Client: What surface of the target does this nanobody cover?

Consultant: A stretch of strands, loops and helices on a DUF6968 domain-containing protein from Xanthomonadaceae. Every structure and outcome here is computed, not measured.

Client: The target is: MTERIAERSLQYAVRGGGQRKDLVIRIFSPFIVPVGSVNFEVDGVVAGCRWELEGLPEKVSDTTYGADSVQALQLAANIDGVLAALRDKYDFYFRSGEPYFED

The starting nanobody is: QVQLQESGGGLVQAGGSLRLSCAASRSIFKYSNTNWYRQPPGMQRELVATIQKGGFKFYADSVKGRFTISRDRARNTVYLQMNSLKPEDTGVYYCNASLGTDSPESDLGYWGQGTQVTVSS

Backbone model:
Amino acid sequence: MTERIAERSLQYAVRGGGQRKDLVIRIFSPFIVPVGSVNFEVDGVVAGCRWELEGLPEKVSDTTYGADSVQALQLAANIDGVLAALRDKYDFYFRSGEPYFED
Amino acid sequence: QVQLQESGGGLVQAGGSLRLSCAASRSIFKYSNTNWYRQPPGMQRELVATIQKGGFKFYADSVKGRFTISRDRARNTVYLQMNSLKPEDTGVYYCNASLGTDSPESDLGYWGQGTQVTVSS
């Protein structure tokens, strides 16, 4: 069972100007992956950690896997890399209105 | 902008080997799952191998035991080592960095331009 354990509220706009819209990042509790439930090769215990971006036109969510719950959480929580890559399409802002990324 | 560039393709005889490289213009591989796809002549793209940001690896049944995916973080590069090549391995090989979607058709990520692999009998 997974519960939301962390949340960050931001705003985004389509690059090139546009109306700002709400964006919510959610991270869920890590879990131990049941044996046989994944399609990749596993040698030992695997943990998963689900995360999502709600508010974009696209569905952006994934389960990040690690060798233990700490690693799965660390990898899932490293959201800034995902947002940085999406700057081809979107500009991101704090709810205060300031740009999320400094260029 | 993130750019992916494949290299290492070419013509090789059956039974031979090739090593494909996918170089990124900046550090993206620690934030993404990296996939190799191939497109055989006249067919749709098919997934060949994946290395997840946590290091777990997936291979299509048709390449298991012959292909190895790996990552070199220092060089910002993902590799596909292809051994014991067969004519049915012929196609354009594409590198893809997936940013976290469960579905390829809705994936927010980056694609390379592809590199041709031709395996002659």
């Amino acid at each position: 069972m997974t519960e939301r354990i962390a949340e960050r509220s931001l705003q985004y706009a389509v690059r090139g100007g546009g109306q700002r819209k709400d964006l919510v990042i959610r991270i869920f509790s890590p879990f131990i992956v049941p044996v046989g439930s994944v399609n990749f090769e596993v040698d030992g215990v695997v943990a998963g950690c689900r995360w999502e971006l709600e508010g974009l036109p696209e569905k952006v969510s994934d389960t990040t896997y690690g060798a233990d719950s700490v690693q799965a959480l660390q990898l899932a929580a490293n959201i800034d890399g995902v947002l940085a890559a999406l700057r081809d399409k979107y500009d991101f802002y704090f709810r205060s209105g300031e740009p999320y990324f400094e260029d | 902008q993130v750019q992916l560039q494949e290299s290492g393709g070419g013509l090789v005889q059956a039974g031979g080997s090739l090593r494909l490289s996918c170089a990124a213009s900046r550090s993206i591989f620690k934030y993404s799952n990296t996939n190799w796809y191939r497109q055989p002549p006249g067919m749709q793209r098919e997934l060949v191998a994946t290395i997840q940001k946590g290091g777990f690896k997936f291979y299509a049944d048709s390449v298991k035991g012959r292909f190895t995916i790996s990552r070199d973080r220092a060089r910002n590069t993902v590799y596909l080592q292809m051994n014991s090549l067969k004519p049915e391995d012929t196609g354009v090989y594409y590198c893809n960095a997936s940013l976290g979607t469960d579905s390829p058709e809705s994936d927010l990520g980056y694609w390379g331009q592809g590199t041709q692999v031709t395996v002659s009998s």

Consultant: Numbering is sequential along each chain, not by an antibody scheme. Replacements are always in the binder, and each candidate is built on and compared with the reference, the best design so far.

Client: Quick check on arginine in place of Ser106: gain, loss or wash?

Consultant: A predicted gain, making it the reference. In CDR3, serine only grazes target Lys59, whereas arginine rests against target Glu58, whose negative charge may suit it.

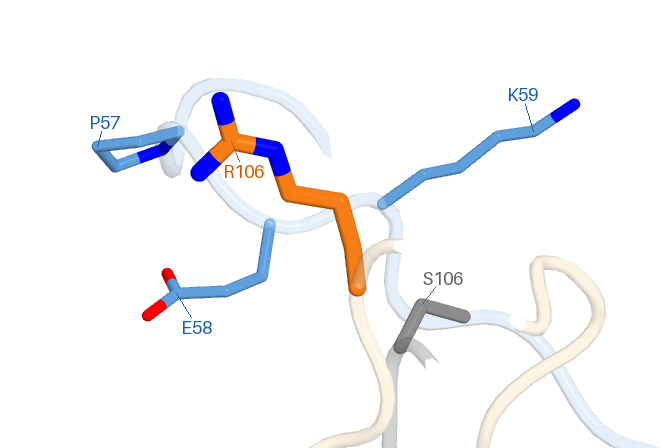
Arginine (orange) replaces Ser106 (gray), with target Glu58 and Lys59 (blue). Dashes in these pictures mark polar contacts in a single prediction; only those that persist from model to model count as bonds in the text.

Client: Do methionine in place of Lys30 and arginine in place of Lys53 enhance binding?

Consultant: No, predicted binding drops sharply. In the reference, CDR1's Lys30 has no stable partner, while CDR2's Lys53 hydrogen-bonds to target Thr64. The candidate cannot be placed reliably, leaving the loss unexplained.

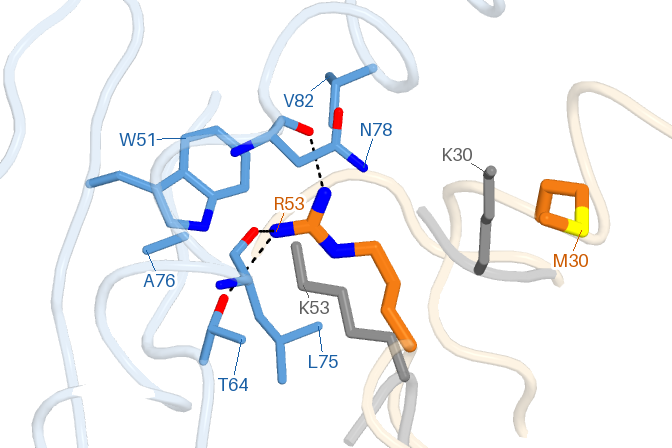
Arginine replaces Lys53 and methionine Lys30, with target Thr64 and Asn78.

Client: Does it cost anything to put serine in place of Tyr31, phenylalanine for Lys57, asparagine for Tyr59 and arginine for Thr101?

Consultant: Yes, much predicted binding is lost, and the pose is uncertain. Tyr31 lies against target Asn78 and Gly81, and Tyr59 against target Glu41, so removing both rings may contribute.

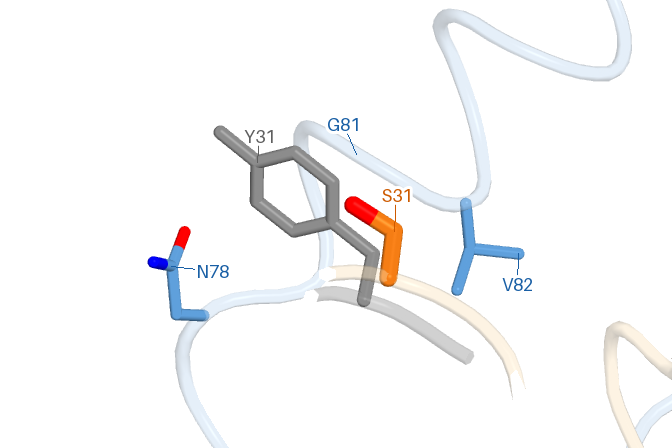
Serine replaces Tyr31, with target Asn78 and Gly81.

Client: With serine in place of Lys53 and Arg106, threonine for Lys57 and aspartate for Glu105, is binding tightened or loosened?

Consultant: Greatly loosened, by prediction, with no dependable pose. Three positive charges go, including side chains touching target Thr64 and Glu58, but no single cause is isolated.

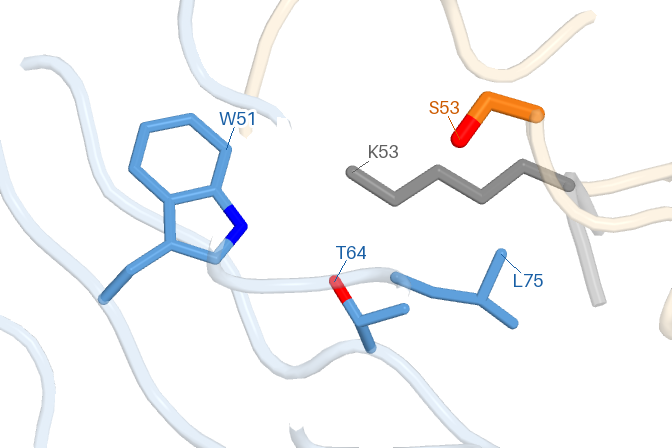
Serine replaces Lys53, with target Trp51 and Thr64.

Client: Does methionine in place of Leu99 hold the target more tightly?

Consultant: Seemingly not; the modelled grip loosens greatly. CDR3's leucine nestles against target Ala85 and Leu86. Methionine is also hydrophobic, and without a trustworthy pose the reason stays unclear.

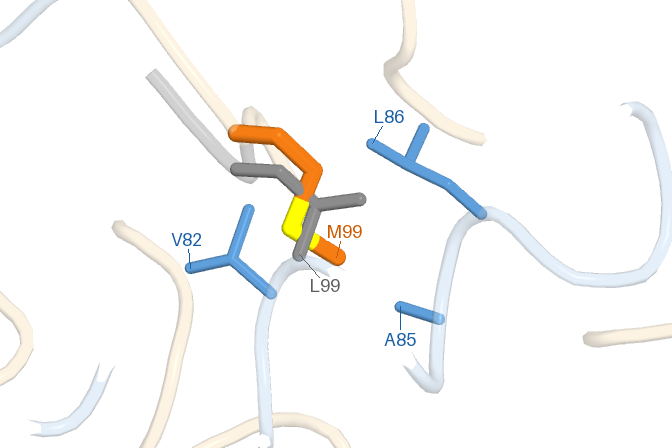
Methionine replaces Leu99, with target Ala85 and Leu86.

Client: Can glutamine in place of Tyr31, leucine for Gln52, lysine for Tyr59 and methionine for Tyr110 out-bind the reference?

Consultant: No, the prediction falls far short and settles on no clear arrangement. Three contacting tyrosines disappear together, including Tyr110, which hydrogen-bonds to the target's Asp88 and Ala85 backbone.

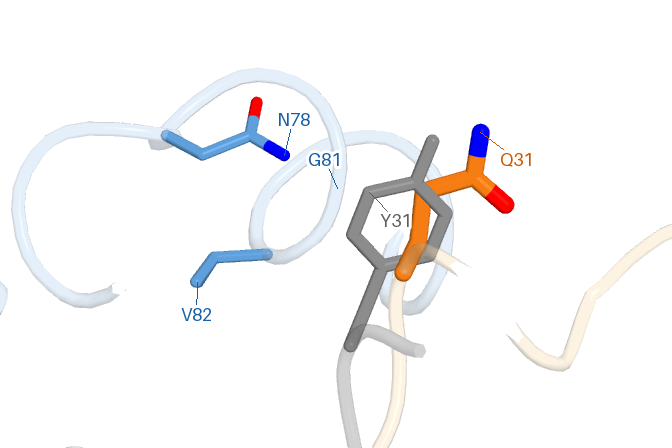
Glutamine replaces Tyr31, with target Asn78 and Gly81.

Client: Asparagine in place of Ser32, glycine for Ser98, aspartate for Glu105 and serine for Arg106: gain, loss or wash?

Consultant: A predicted loss. Unlike serine, Asn32 meets target Trp51 and hydrogen-bonds to target Asp62 and Thr64. However, the binder shifts, Lys53 loses its bond to that threonine, and Arg106's packing goes, perhaps outweighing the gains.

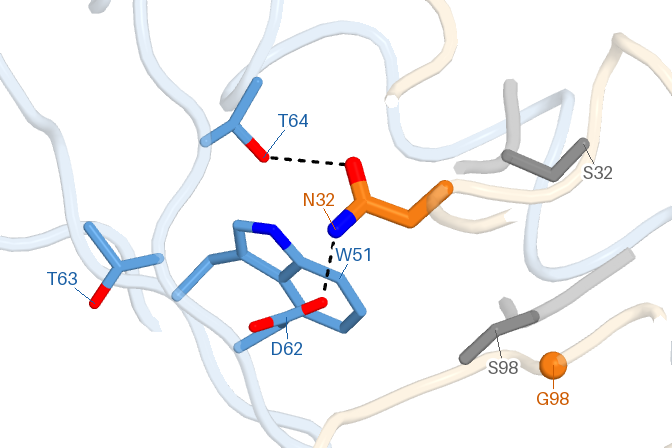
Asparagine replaces Ser32 and glycine Ser98, with target Trp51, Asp62 and Thr64.

Client: Do methionine in place of Lys30, glutamine for Ser32, glutamate for Pro104 and serine for Arg106 enhance binding?

Consultant: Yes, predicted binding improves, and all four enter the reference. The binder shifts and two idle CDR1 positions engage: Met30 covers target Gly81 and Ala85, while Gln32 meets target Trp51 and hydrogen-bonds to target Asp62 and Thr64. Binder Arg26 gains a salt bridge to target Asp88. Glu104 and Ser106 make little or no contact, though credit belongs to the set.

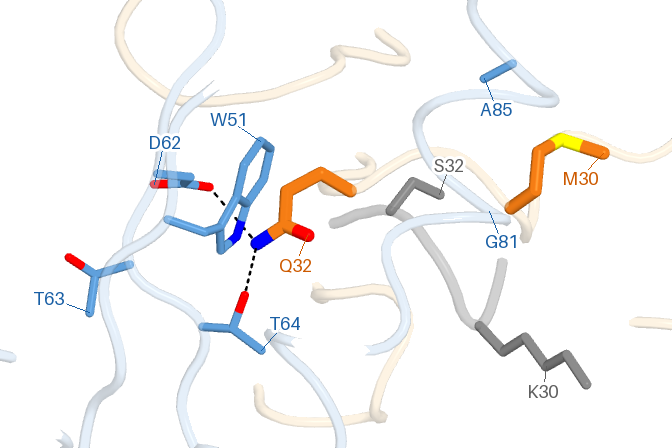
Glutamine replaces Ser32 and methionine Lys30, with target Trp51, Asp62, Thr64 and Ala85.

Client: Do tyrosine in place of Asn33 and arginine in place of Lys57 cost anything?

Consultant: Yes, the computed loss is large. Tyr33 keeps the hydrogen bond to target Asp62, but Arg57 loses lysine's salt bridge and backbone pairing with target Glu41. Keeping the charge does not guarantee keeping the contact.

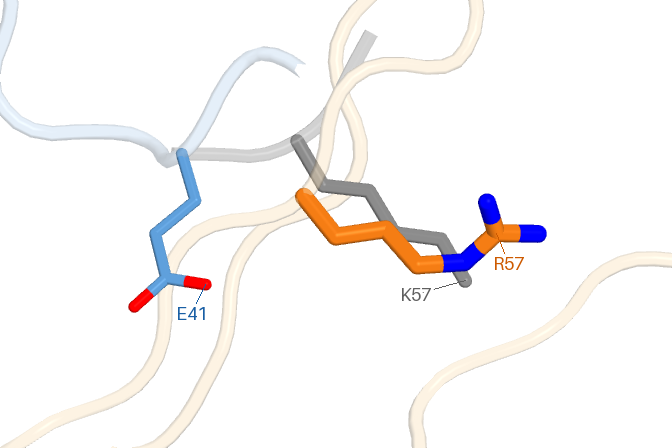
Arginine replaces Lys57, with target Glu41.

Client: With arginine in place of Lys53 and glutamate in place of Thr101, is binding tightened or loosened?

Consultant: Tightened, by prediction, and both join the reference. Lysine bonds to the backbone of target Asn78; arginine's broader tip also reaches that of target Leu75. Glu101 keeps threonine's backbone pairing with target Ser61 and adds a salt bridge to target Arg50, despite sitting near the target's acidic Asp62. Either could drive the gain.

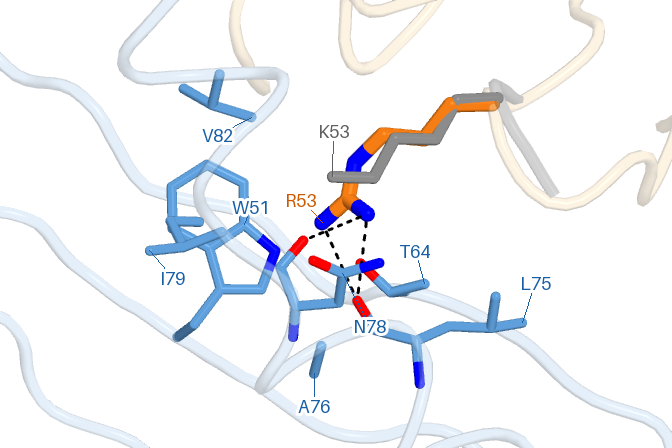
Arginine replaces Lys53, with target Leu75 and Asn78.

Client: Does proline in place of Gln32 hold on more tightly?

Consultant: Seemingly not; the predicted grip loosens. Proline touches target Trp51 and Val82 but has no side-chain amide for target Asp62 and Thr64, which probably explains the loss.

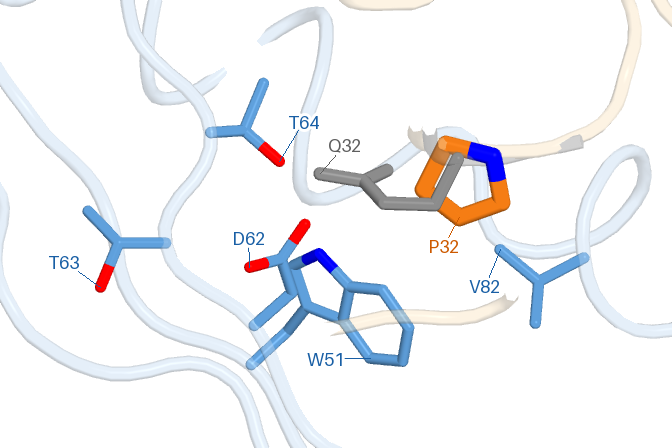
Proline replaces Gln32, with target Trp51, Asp62 and Thr64.

Client: Can tryptophan in place of Tyr31 and leucine in place of Arg53 out-bind the reference?

Consultant: No, they are predicted to fall far short. Tryptophan sits on target Ala85 as tyrosine does. Leucine cannot supply arginine's hydrogen bonds to the target backbone, making it the likelier, though unproven, cause.

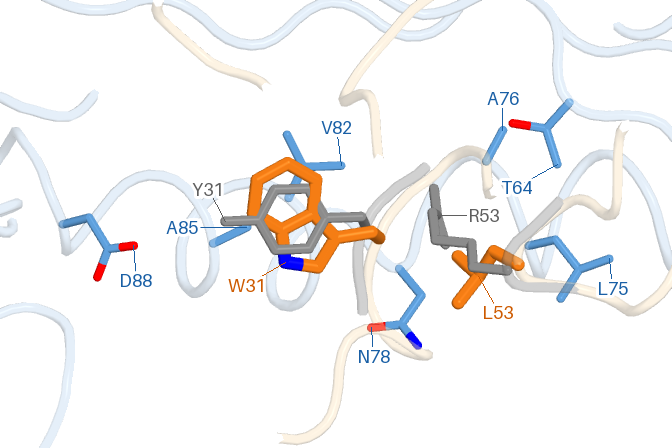
Leucine replaces Arg53 and tryptophan Tyr31, with target Leu75, Asn78 and Ala85.

Client: Tryptophan in place of Tyr31, isoleucine for Gly54, arginine for Phe56 and tyrosine for Leu99: gain, loss or wash?

Consultant: A large predicted loss, with no reliable placement. CDR2's Phe56 nests among target Phe40, Val46, Tyr65, Gly66 and Ala67, a largely nonpolar patch unlikely to welcome arginine. Added bulk elsewhere may matter too.

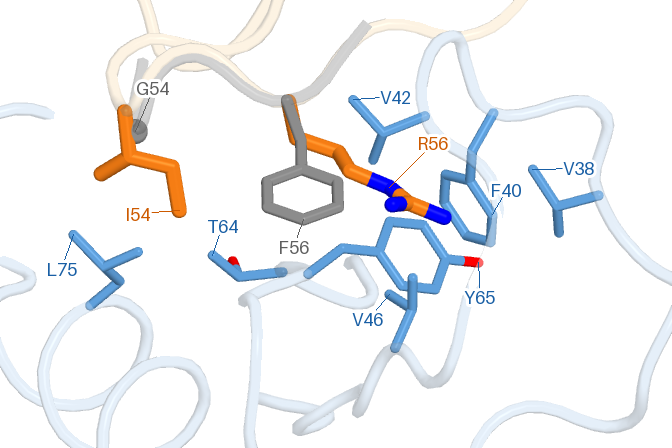
Arginine replaces Phe56 and isoleucine Gly54, laid onto the reference pose, with target Phe40, Val46 and Tyr65.

Client: Do proline in place of Gln32 and methionine in place of Leu99 enhance binding?

Consultant: No, predicted binding is about unaltered, so the reference stays. Proline again forfeits glutamine's hydrogen bonds, but methionine extends leucine's contact with target Leu86 to target Val82 and Ala85, possibly compensating. Its effect apparently depends on the surrounding sequence.

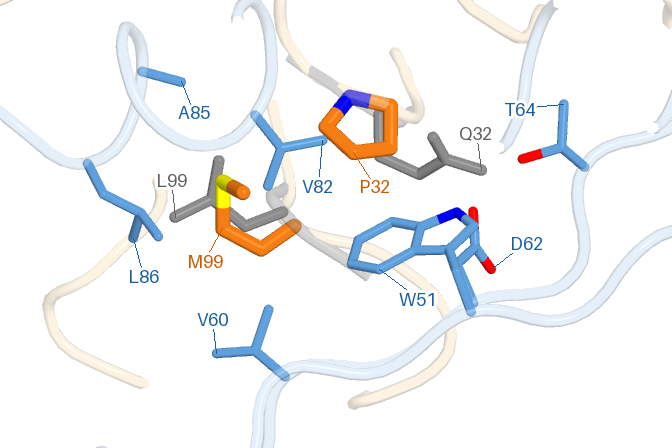
Methionine replaces Leu99 and proline Gln32, with target Trp51, Val82 and Leu86.

Client: Do tryptophan in place of Tyr59 and threonine in place of Ser106 cost anything?

Consultant: No, predicted binding holds, though neither is kept. Position 59 bonds to target Asn39 through its backbone, which tryptophan preserves. Threonine, like serine, merely brushes target Glu58.

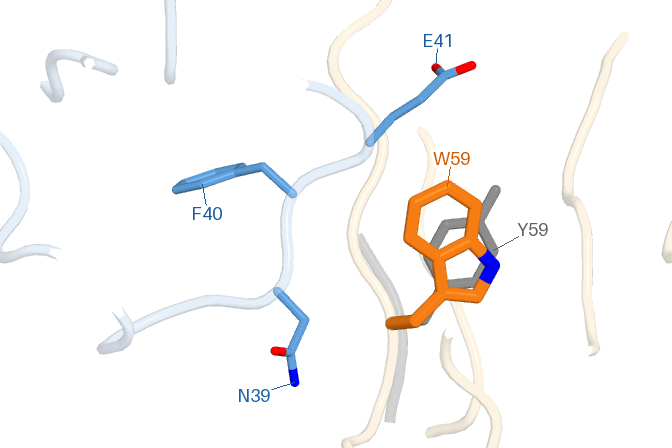
Tryptophan replaces Tyr59, with target Asn39, Phe40 and Glu41.

Client: With lysine in place of Tyr59, asparagine for Leu99, aspartate for Gly100 and serine for Asp107, is binding tightened or loosened?

Consultant: Much loosened, as modelled. Binder Lys59 takes over Lys57's salt bridge to target Glu41, and both positions lose their backbone pairing. Leu99's contact with target Leu86 and Asp107's salt bridge to target Lys89 also vanish.

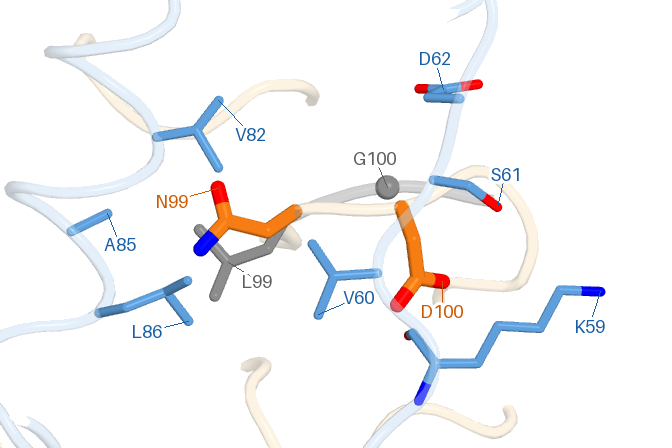
Asparagine replaces Leu99 and aspartate Gly100, with target Val60, Val82 and Leu86.

Client: Do serine in place of Gln32 and threonine in place of Glu101 give a tighter hold?

Consultant: Seemingly not; the predicted grip is far looser. Both shorter side chains appear to lack reach: serine loses target Trp51, Asp62 and Thr64, and threonine loses the bonds to target Arg50 and Ser61.

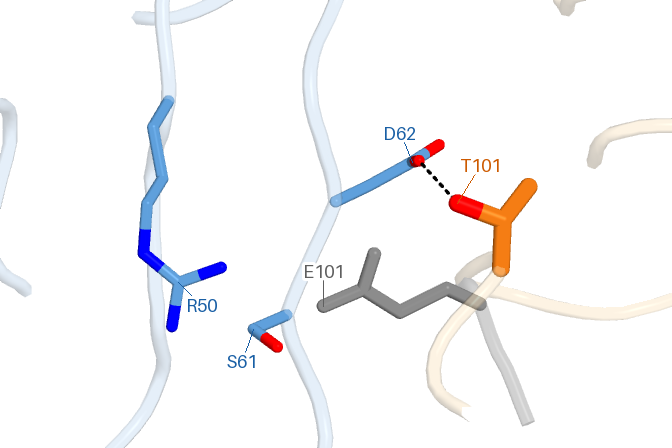
Threonine replaces Glu101, with target Arg50 and Ser61.

Client: Can leucine in place of Met30 out-bind the reference?

Consultant: No, a tie is predicted, and methionine stays. Leucine keeps target Gly81 but not Ala85, suggesting that second contact is dispensable.

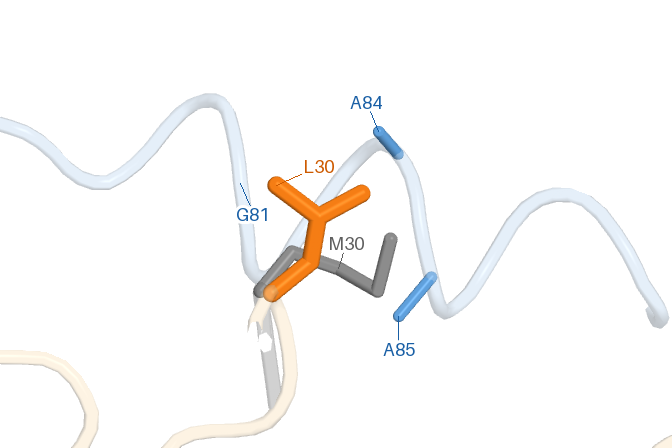
Leucine replaces Met30, with target Gly81 and Ala85.

Client: Tryptophan in place of Tyr31 and Asp102, phenylalanine for Gln52 and lysine for Glu101: gain, loss or wash?

Consultant: A large predicted loss, without a credible pose. The replacements remove Gln52's bonds to the backbone of target Thr63 and Tyr65, along with the acidic partners of target Arg50 and Lys59. Lys101 may also repel that arginine.

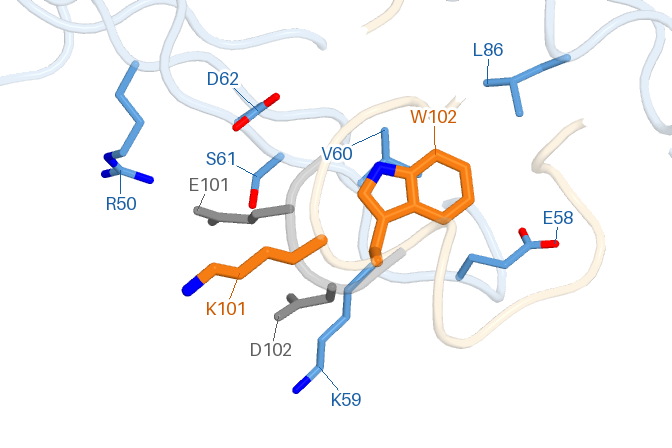
Lysine replaces Glu101 and tryptophan Asp102, with target Arg50 and Lys59.

Client: Which design comes out best?

Consultant: The one carrying Met30, Gln32, Arg53, Glu101 and Glu104: QVQLQESGGGLVQAGGSLRLSCAASRSIFMYQNTNWYRQPPGMQRELVATIQRGGFKFYADSVKGRFTISRDRARNTVYLQMNSLKPEDTGVYYCNASLGEDSEESDLGYWGQGTQVTVSS

It is predicted to bind far better than the start, with a confidently modelled interface.

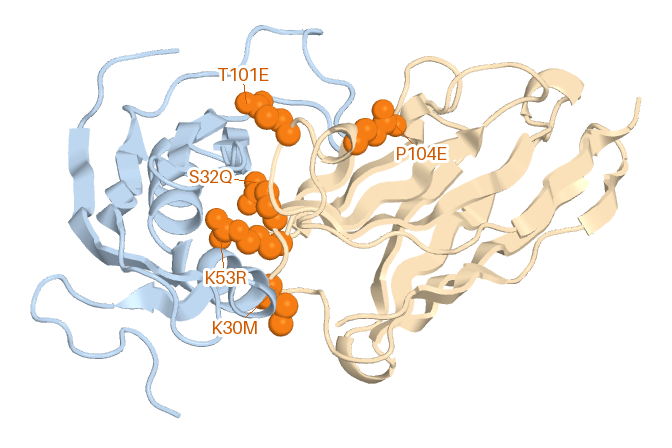
The final complex, with the target pale blue, the binder pale orange and side chains differing from the start as orange spheres.

Client: So what does this target want from a binder?

Consultant: The predictions favor long polar side chains: glutamine at 32 for target Asp62 and Thr64, arginine at 53 for the target backbone, and glutamate at 101 for target Arg50. They also favor nonpolar packing from methionine or leucine at 30, Phe56 and Leu99, with Lys57 and an aromatic residue at 59 along the target's Asn39 to Glu41 loop.

They disfavor shortening those polar side chains, putting charged or polar groups at 56 or 99, and stripping CDR3 of its acidic contacts. Most of this evidence comes from grouped replacements, and context matters: Met30 and Arg53 fare badly as a pair in one background, yet both belong to the best design.